Redesigning a minibinder against an Rrf2 family transcriptional regulator

The target, an Rrf2 family transcriptional regulator from a Leptospiraceae bacterium: MVSKAFDYALRSMVYMAAHPEENYFGVKELSESIQVSKTYLGKILQDLVRHGYLKSVTGPGGGFGLQKEAKKITMKEVLEVVDGTRLEDNCILGQAECSDKNPCPIHETWKKQRKDLLTLFKKTTIEEASKKSWPQFKTTAKVKK

The starting binder, 70 residues long: SHEFLRYLLLNNPKLLKPLRKLYKAAARHSGGGNPAIRRAVEIDDDDDDAFADFARNNPDAFDFVMRHLG

The two are predicted to dock like this:
Amino acid sequence: MVSKAFDYALRSMVYMAAHPEENYFGVKELSESIQVSKTYLGKILQDLVRHGYLKSVTGPGGGFGLQKEAKKITMKEVLEVVDGTRLEDNCILGQAECSDKNPCPIHETWKKQRKDLLTLFKKTTIEEASKKSWPQFKTTAKVKK
Amino acid sequence: SHEFLRYLLLNNPKLLKPLRKLYKAAARHSGGGNPAIRRAVEIDDDDDDAFADFARNNPDAFDFVMRHLG
Repeated sequence: MVSKAFDYALRSMVYMAAHPEENYFGVKELSESIQVSKTYLGKILQDLVRHGYLKSVTGPGGGFGLQKEAKKITMKEVLEVVDGTRLEDNCILGQAECSDKNPCPIHETWKKQRKDLLTLFKKTTIEEASKKSWPQFKTTAKVKK
Repeated sequence: SHEFLRYLLLNNPKLLKPLRKLYKAAARHSGGGNPAIRRAVEIDDDDDDAFADFARNNPDAFDFVMRHLG
């Protein structure tokens, strides 16, 4: 399952990659710029820190930042952190028990097409994804002190 | 909904063809009960712009595909 959390993780990391002049981004700034609740976003970003894709610093001027270069982080790696790696568990028929061991009639065809798309996610980096600015990102001007 | 992911996939030509194939696979199974998925196969195979417009205007169909993708 490709969740809403994956969408939010991509928004955050693409936003960070588009602002290379900043090392750390506060959760409030991110949540406002990408239109995601602060509490929910914090949980997603902590998972990415735990897996080594983001770094965090507490205290004034702290926040989250990319731990690796955006060109070295793929969309598939982000998906695996956020939604896991249970690719064989999702059935197009909506049956929780459809799997490689108990396949539905279209299981193998769907598995093939899914694999082809996920292979392209493996080849698409956060840097590449950041090259097209999403119009719905809100530009929050930093208030001069 | 997956608004940012939909934007990324529909604005990347390399991803449009695989995405359409996923829609067609879902539709061969009666769209998994999703009427918008069944309508997607009526779009001309050579008209990527029409498919992209359809997917933009039918976020429920996109979300259905994403729910079964990962």

The site combines the target's N-terminal region with a largely helical surface from its C-terminal half. Binder helix 1 lies against target F6, D7, L10, F121 and W134. Helix 2 follows target W110, Q113, L117 and L120, while helix 5 and the binder's tail reach target I92 and pair backbone to backbone with target M1 and V2.

All structures and binding outcomes here are computed, and none is measured. Each step makes substitutions in the reference, meaning the best binder so far.

1. L9Q, L22M and L69D replace three binder leucines. L9 rests on target F121, L22 on target W110 and Q113, and L69 among target V2, R114, L117, L118 and F121. Owing to these substitutions, the complex is predicted to weaken greatly, and the starting design remains the reference. The variant cannot be placed reliably on the target. Putting an amide and a charge against hydrophobic side chains is a likely cause, since polar groups give up water when buried, but the three effects cannot be separated.

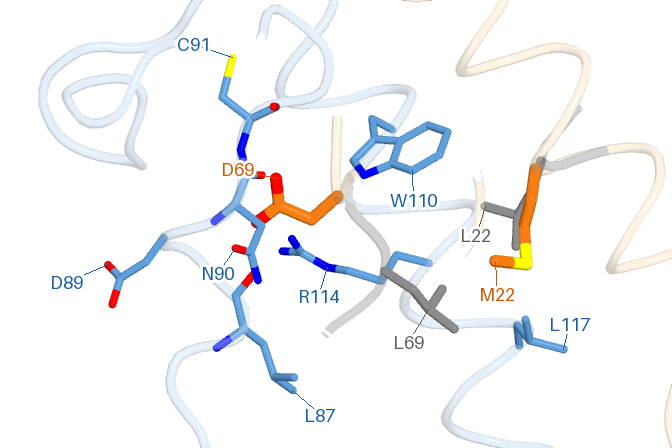
L22M and L69D, laid onto the earlier pose near target W110, R114 and L117, with old side chains gray, new ones orange and target residues blue. Throughout, dashed lines are the polar contacts of just the one model drawn; the discussion ignores those that don't recur across predictions.

2. K14E and A25T both fall in helix 2, where K14 grazes target L120 and A25 only just reaches target I106 and W110. For this pair, note that predicted binding goes up sharply, making it the new reference. E14 stays peripheral, whereas T25 settles against target I106 and W110 and hydrogen-bonds to target Q113. Binder P18 also gains target L117, though some contacts near the binder's N-terminus lapse. Threonine's methyl and hydroxyl plausibly suit this mixed surface, but the charge reversal at position 14 may also contribute.

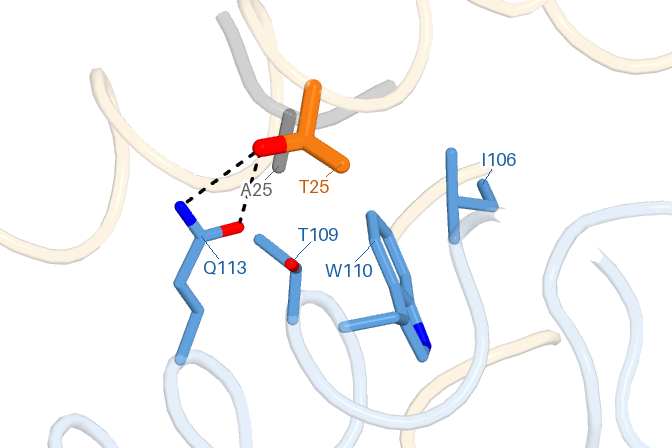
A25T beside target I106, T109, W110 and Q113.

3. H2M replaces a loop histidine that hydrogen-bonds to the backbone of target V2 and touches target S3 and K4. The mutant is expected to bind more avidly than the reference and takes its place. M2 lies along target V2, S3, K4 and D7, and binder F4 and Y7 both gain contact with target F137. The flexible methionine probably covers this stretch well enough to outweigh the lost hydrogen bond.

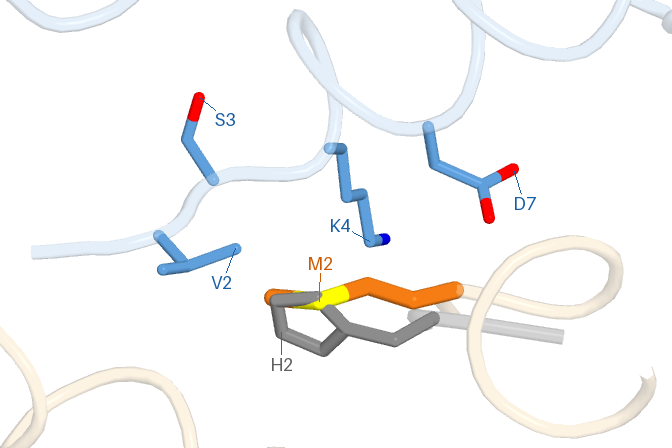
H2M beside target V2, S3, K4 and D7.

4. E14D shortens a side chain that skims target L120, and R67M replaces a helix 5 arginine resting on target M1. The predicted change in binding is a decrease, so the reference stands. D14 has no lasting contact, and M67 only brushes target M1 and V2. Helix 1 trades some contacts, and binder P18 loses target L117. Looser packing may explain the decline, but this step cannot assign it to either substitution.

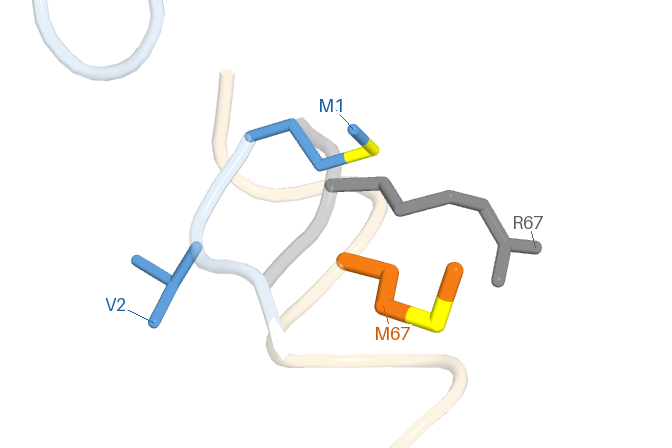
R67M beside target M1 and V2.

5. P18A replaces a helix 2 proline that sits against target L117 and L120. Modeling suggests that the binder loses much of its affinity, and the variant is set aside. A18 makes no stable contact and the binder shifts, with M2 leaving target K4 and F4 exchanging target S133 and F137 for W134. In this reference, the proline ring may help seat helix 2, so that its removal is felt across the interface.

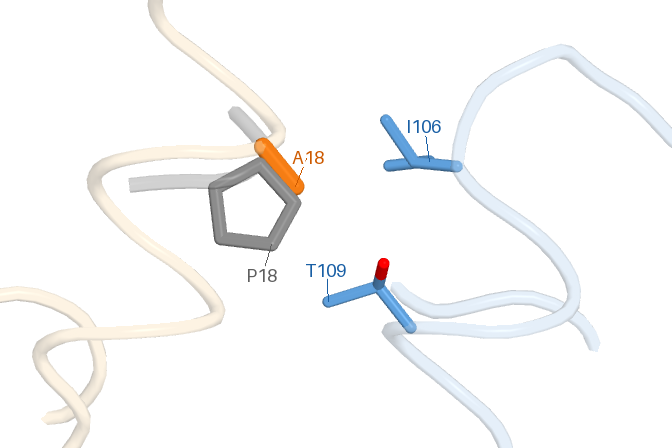
P18A, with the old binder laid onto the new pose and target I106 and T109 drawn.

6. P18E puts a glutamate in place of the same proline, next to target L117 and L120. The prediction: a much worse binder, leaving the reference unchanged. E18 reaches both leucines but also lies against target D116. The binder again shifts, losing contacts at M2 and F4. Repulsion between the two carboxylates probably adds to the cost of removing the proline.

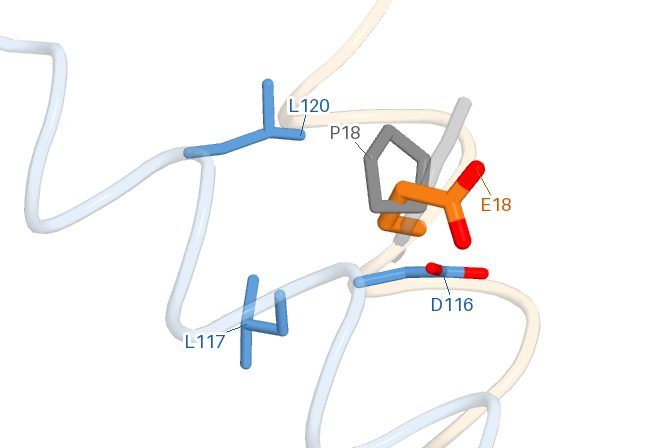
P18E beside target D116, L117 and L120.

7. N12Y changes a loop asparagine, between binder helices 1 and 2, that touches target K132. Owing to this substitution, the modeled complex weakens severely, and N12 stays. No dependable pose emerges, so contacts cannot explain the loss. Asparagine readily adopts backbone angles found in tight turns, and a bulky tyrosine might distort this one.

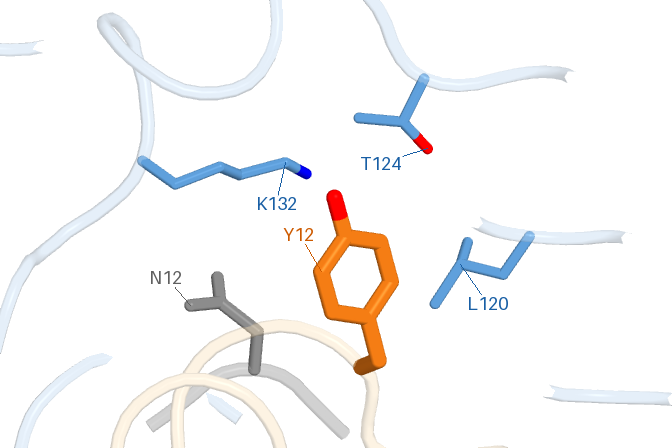
N12Y with target L120, T124 and K132.

8. M2N, L5W and Y7L alter the binder's N-terminal end. M2 covers target V2, S3, K4 and D7; L5 touches target F6 and bonds through its backbone to target D7; Y7 meets target S133, Q136 and F137. Here, note that computed binding goes down, and none of the three is kept. N2 hydrogen-bonds to target R11, W5 reaches target F6, L10 and M75 while bonding to D7, and L7 retains only target S133. Binder F4 also loses its backbone bond to target D7. The tryptophan's added packing apparently fails to repay the losses around it.

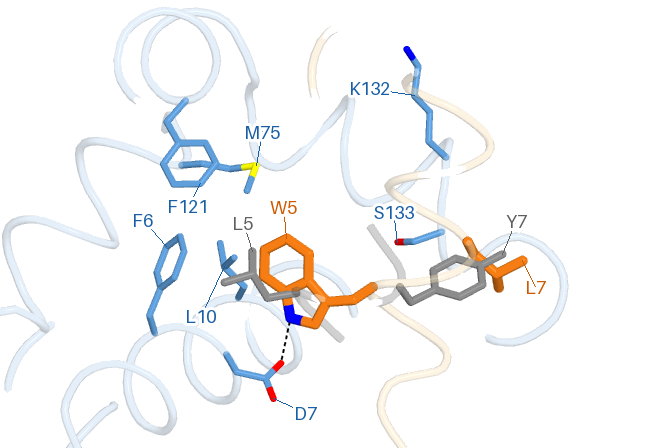
L5W and Y7L among target F6, D7, L10, M75 and S133.

9. P18A, H68Q and L69V come together. P18 touches target L117 and L120, H68 touches target I92 and has a backbone hydrogen bond to target W110, and L69 meets target V2, R114 and L117. This mutant is predicted to bind more avidly than the reference, and all three substitutions are carried forward. A18 now rests on target L117 and Q68 on target W110, while V69 adds target L118 to the leucine's partners. Binder Y7 gains a hydrogen bond to the backbone of target S133, and binder L15 reaches target F121. Since P18A alone is costly, the helix 5 changes probably let the binder settle in a way that accommodates alanine. A substitution's effect can depend on its company.

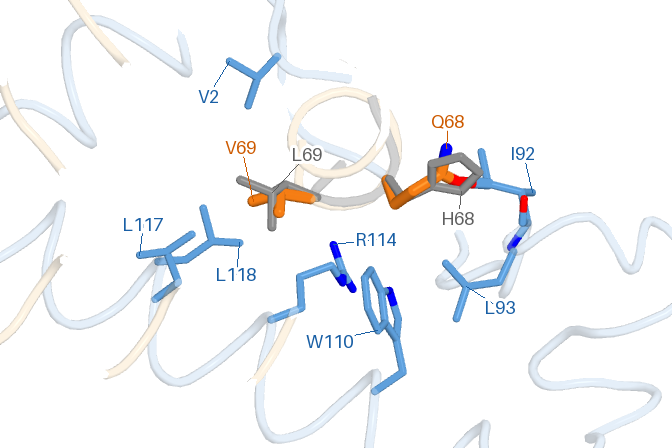
L69V and H68Q among target V2, I92, W110, R114, L117 and L118.

10. E3M, T25H and Q68I replace three polar residues. E3 hydrogen-bonds to target Q136, T25 bonds to target Q113, and both T25 and Q68 lean on target W110. The computed change in binding is a large decrease, so the reference holds. The variant finds no convincing placement. Lost hydrogen bonds or crowding around target W110 could be responsible, though no single substitution can be blamed.

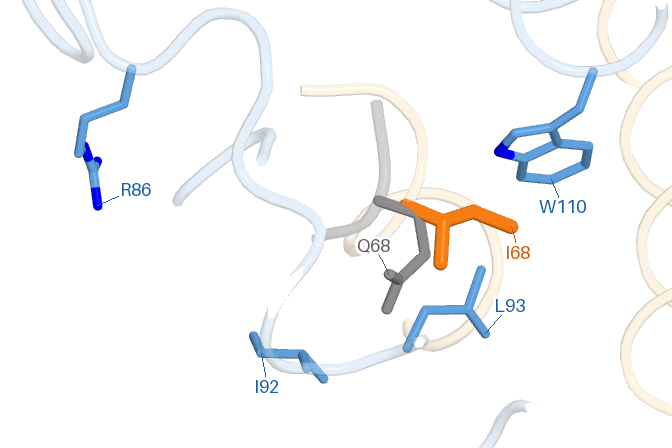
Q68I with target R86, I92, L93 and W110.

11. F64A removes a helix 5 aromatic ring that lies on target L93. Modeling suggests a steep loss of affinity, and F64 is retained. The variant's position on the target is uncertain. Alanine presumably cannot span the gap to the leucine, and the ring may also support the binder's own fold.

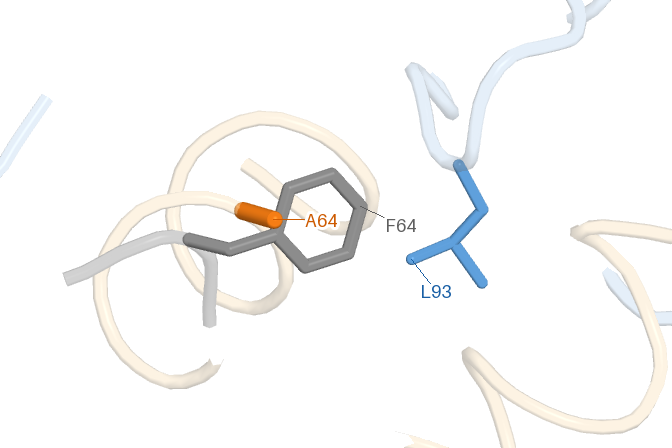
F64A, laid onto the earlier pose beside target L93.

12. K21P and R67S replace a helix 2 lysine touching target Q113 and the arginine touching target M1. The prediction: essentially no change in binding, and the reference stays. P21 and S67 keep those same partners, and binder Q68 gains a backbone hydrogen bond to target W110. Neither long, positive side chain seems necessary. Proline often disrupts helices, and the contacts do not explain why it is tolerated here.

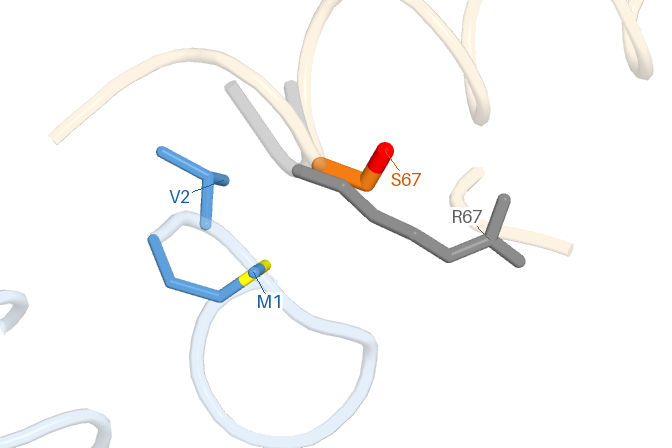
R67S beside target M1 and V2.

13. M2L, L5K and M66F all face the target's N-terminal region. M2 covers target V2, S3, K4 and D7, L5 meets target F6 and D7, and M66 both touches target V2 and pairs with its backbone. Owing to this combination, the complex is expected to weaken drastically, and the variant is dropped. No trustworthy pose is available. A lysine charge beside target F6 and a rigid ring at binder position 66 are both plausible causes.

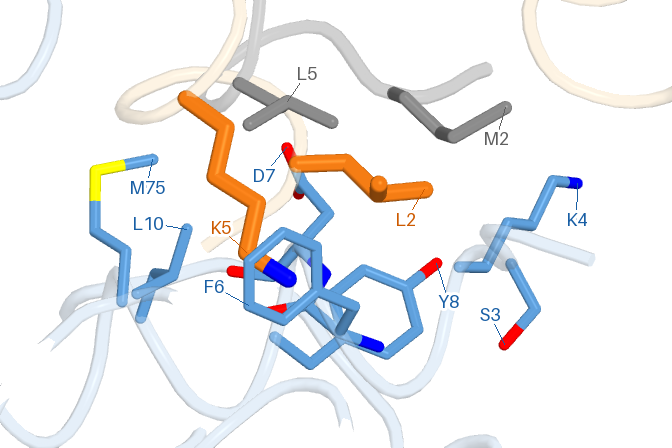
L5K and M2L, laid onto the earlier pose near target S3, K4, F6, D7 and L10.

14. E14D, now alone, shortens a glutamate that in this reference rests on target L120. Note that predicted binding stays about level, so E14 remains. D14 still touches target L120, suggesting that either acid fits. This points toward R67M, or the pairing, as the difficulty in step 4, although the reference has changed since then.

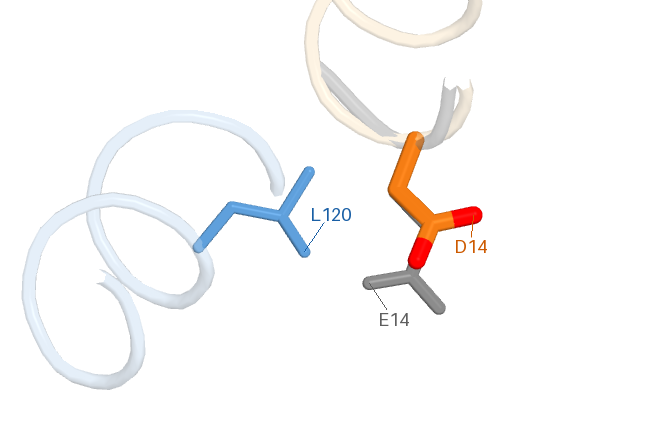
E14D beside target L120.

15. M66W enlarges the methionine that lies against target V2 and shares a backbone hydrogen bond with it. The mutant is expected to bind far less avidly than the reference and is not kept. W66 hydrogen-bonds to target S3 and contacts target S3, F6 and F121, but the pairing with V2 disappears. Binder M2 also loses target V2 and K4. The large indole probably displaces the target's N-terminal segment, so its new contacts come at the expense of existing ones.

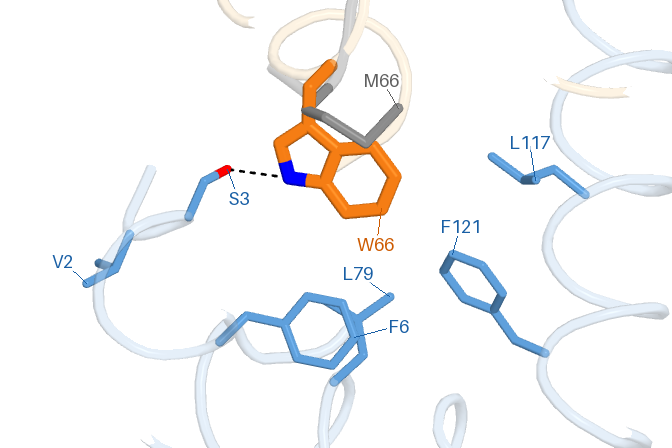
M66W among target V2, S3, F6 and F121.

16. L15M changes a helix 2 leucine that nestles against target L120 and F121. The predicted change in binding is negligible, and the reference is kept. M15 holds both partners and adds target T124, while binder L9 gains target L117. Two hydrophobic side chains of similar size apparently serve this patch equally well.

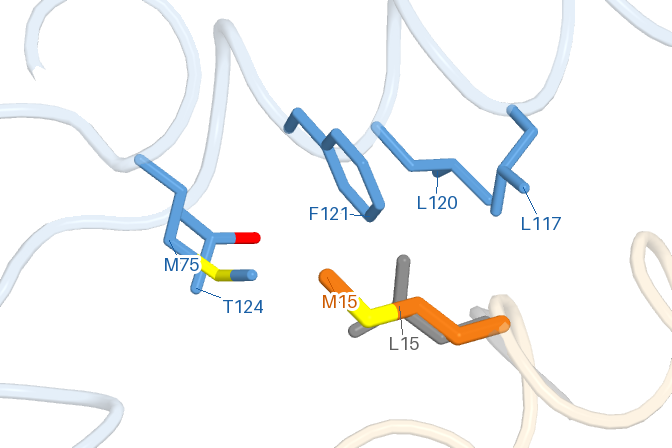
L15M beside target L117, L120, F121 and T124.

17. M2Y and R67Q replace the methionine spanning target V2, S3, K4 and D7 and the arginine on target M1. Modeling suggests that the binder loses affinity, so neither is adopted. Y2 hydrogen-bonds to the backbone of target V2 and keeps the other partners except D7, while Q67 scarcely reaches target M1. Binder S1 gains a backbone bond to target Y8, but binder V69 loses target L118. As in step 3, packing along the target's N-terminus may matter more than an added hydrogen bond, though M2Y is not tested alone.

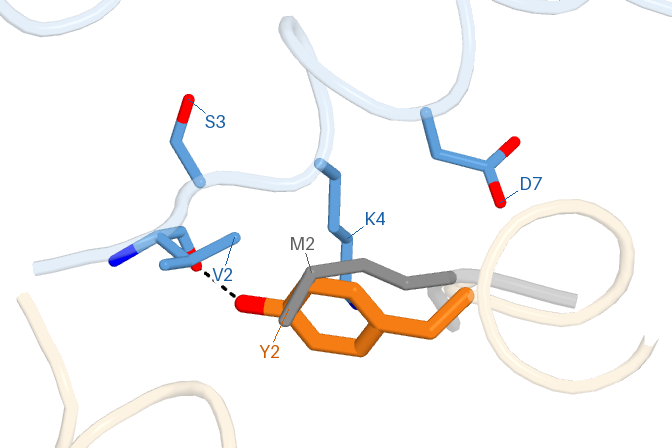
M2Y beside target V2, S3, K4 and D7.

18. R67S, by itself, trims the arginine that leans on target M1. The prediction: about the same binding, with the reference unchanged. S67 makes only glancing contact with target M1 and V2. Together with step 12, this suggests that the arginine's contact contributes little.

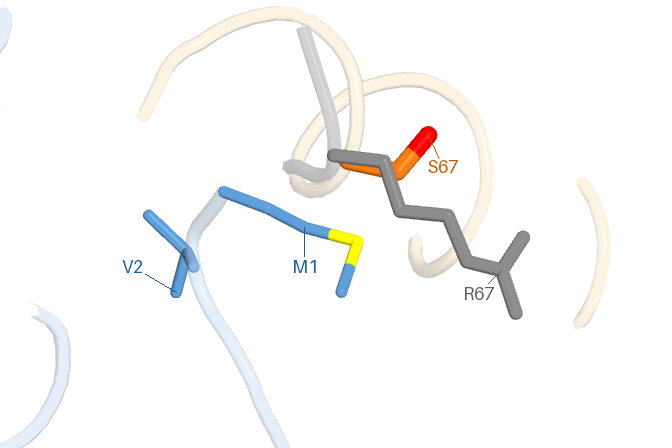
R67S near target M1 and V2.

19. L22M changes the helix 2 leucine set against target W110, Q113 and L117. With this substitution, the modeled complex stays about as strong as before, and L22 is kept. M22 retains those partners and adds target R114, while binder A18 loses target L117 and binder V69 loses target R114. Packing seems to be redistributed without net gain. This also makes L9Q and L69D the likelier sources of the loss in step 1.

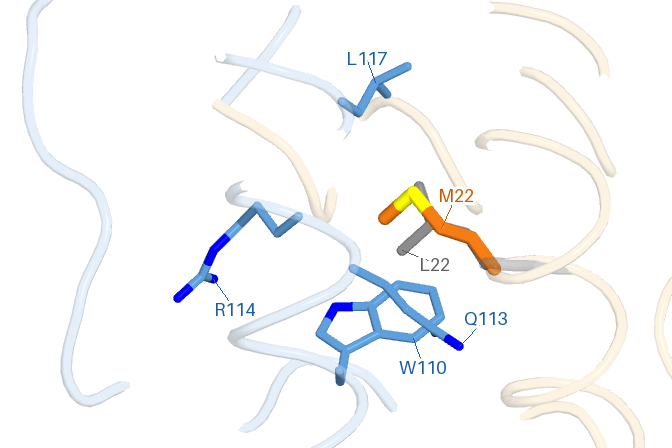
L22M beside target W110, Q113, R114 and L117.

The best design overall comes from step 9 and carries H2M, K14E, P18A, A25T, H68Q and L69V. It is predicted to bind far better than the starting design, and its interface is modeled with confidence.

Its sequence: SMEFLRYLLLNNPELLKALRKLYKTAARHSGGGNPAIRRAVEIDDDDDDAFADFARNNPDAFDFVMRQVG

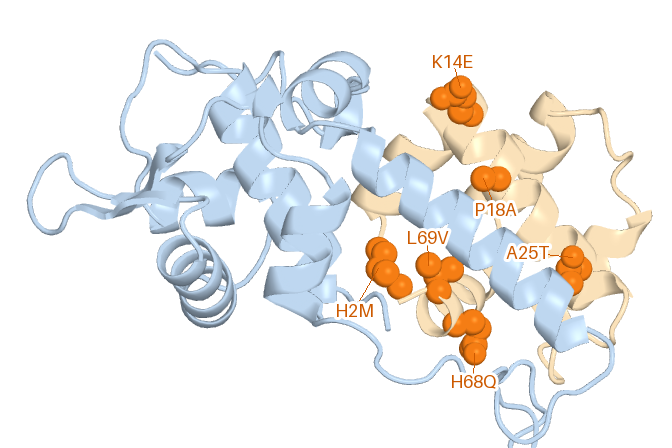
The whole final complex, with the target pale blue, the binder pale orange and side chains that differ from the start as orange spheres.

For this target, the predictions favor a broad hydrophobic face edged with hydrogen bonds. In binder helix 1, F4, L5, Y7, L8 and L9 supply the packing, with backbone bonds from positions 4 and 5 to target D7, although none of these positions is tested alone. In helix 2, leucine or methionine serves at positions 15 and 22. Threonine at 25, introduced alongside E14, both meets target W110 and bonds to target Q113.

Around the target's N-terminus, the predictions favor methionine at binder positions 2 and 66, with the backbone pairing to target M1 and V2 intact. They also favor asparagine at 12, phenylalanine at 64 and a nonpolar side chain at 69. Position 18 suits a compact nonpolar residue, with alanine favored only in the company of Q68 and V69. Positions 14, 21 and 67 tolerate some change.

The predictions argue against an acid at binder position 18 beside target D116, tyrosine at 12, tryptophan at 66 and removal of the ring at 64. Less certainly, because the evidence comes from combined substitutions, they also disfavor polar or charged side chains at binder positions 5, 9 and 69.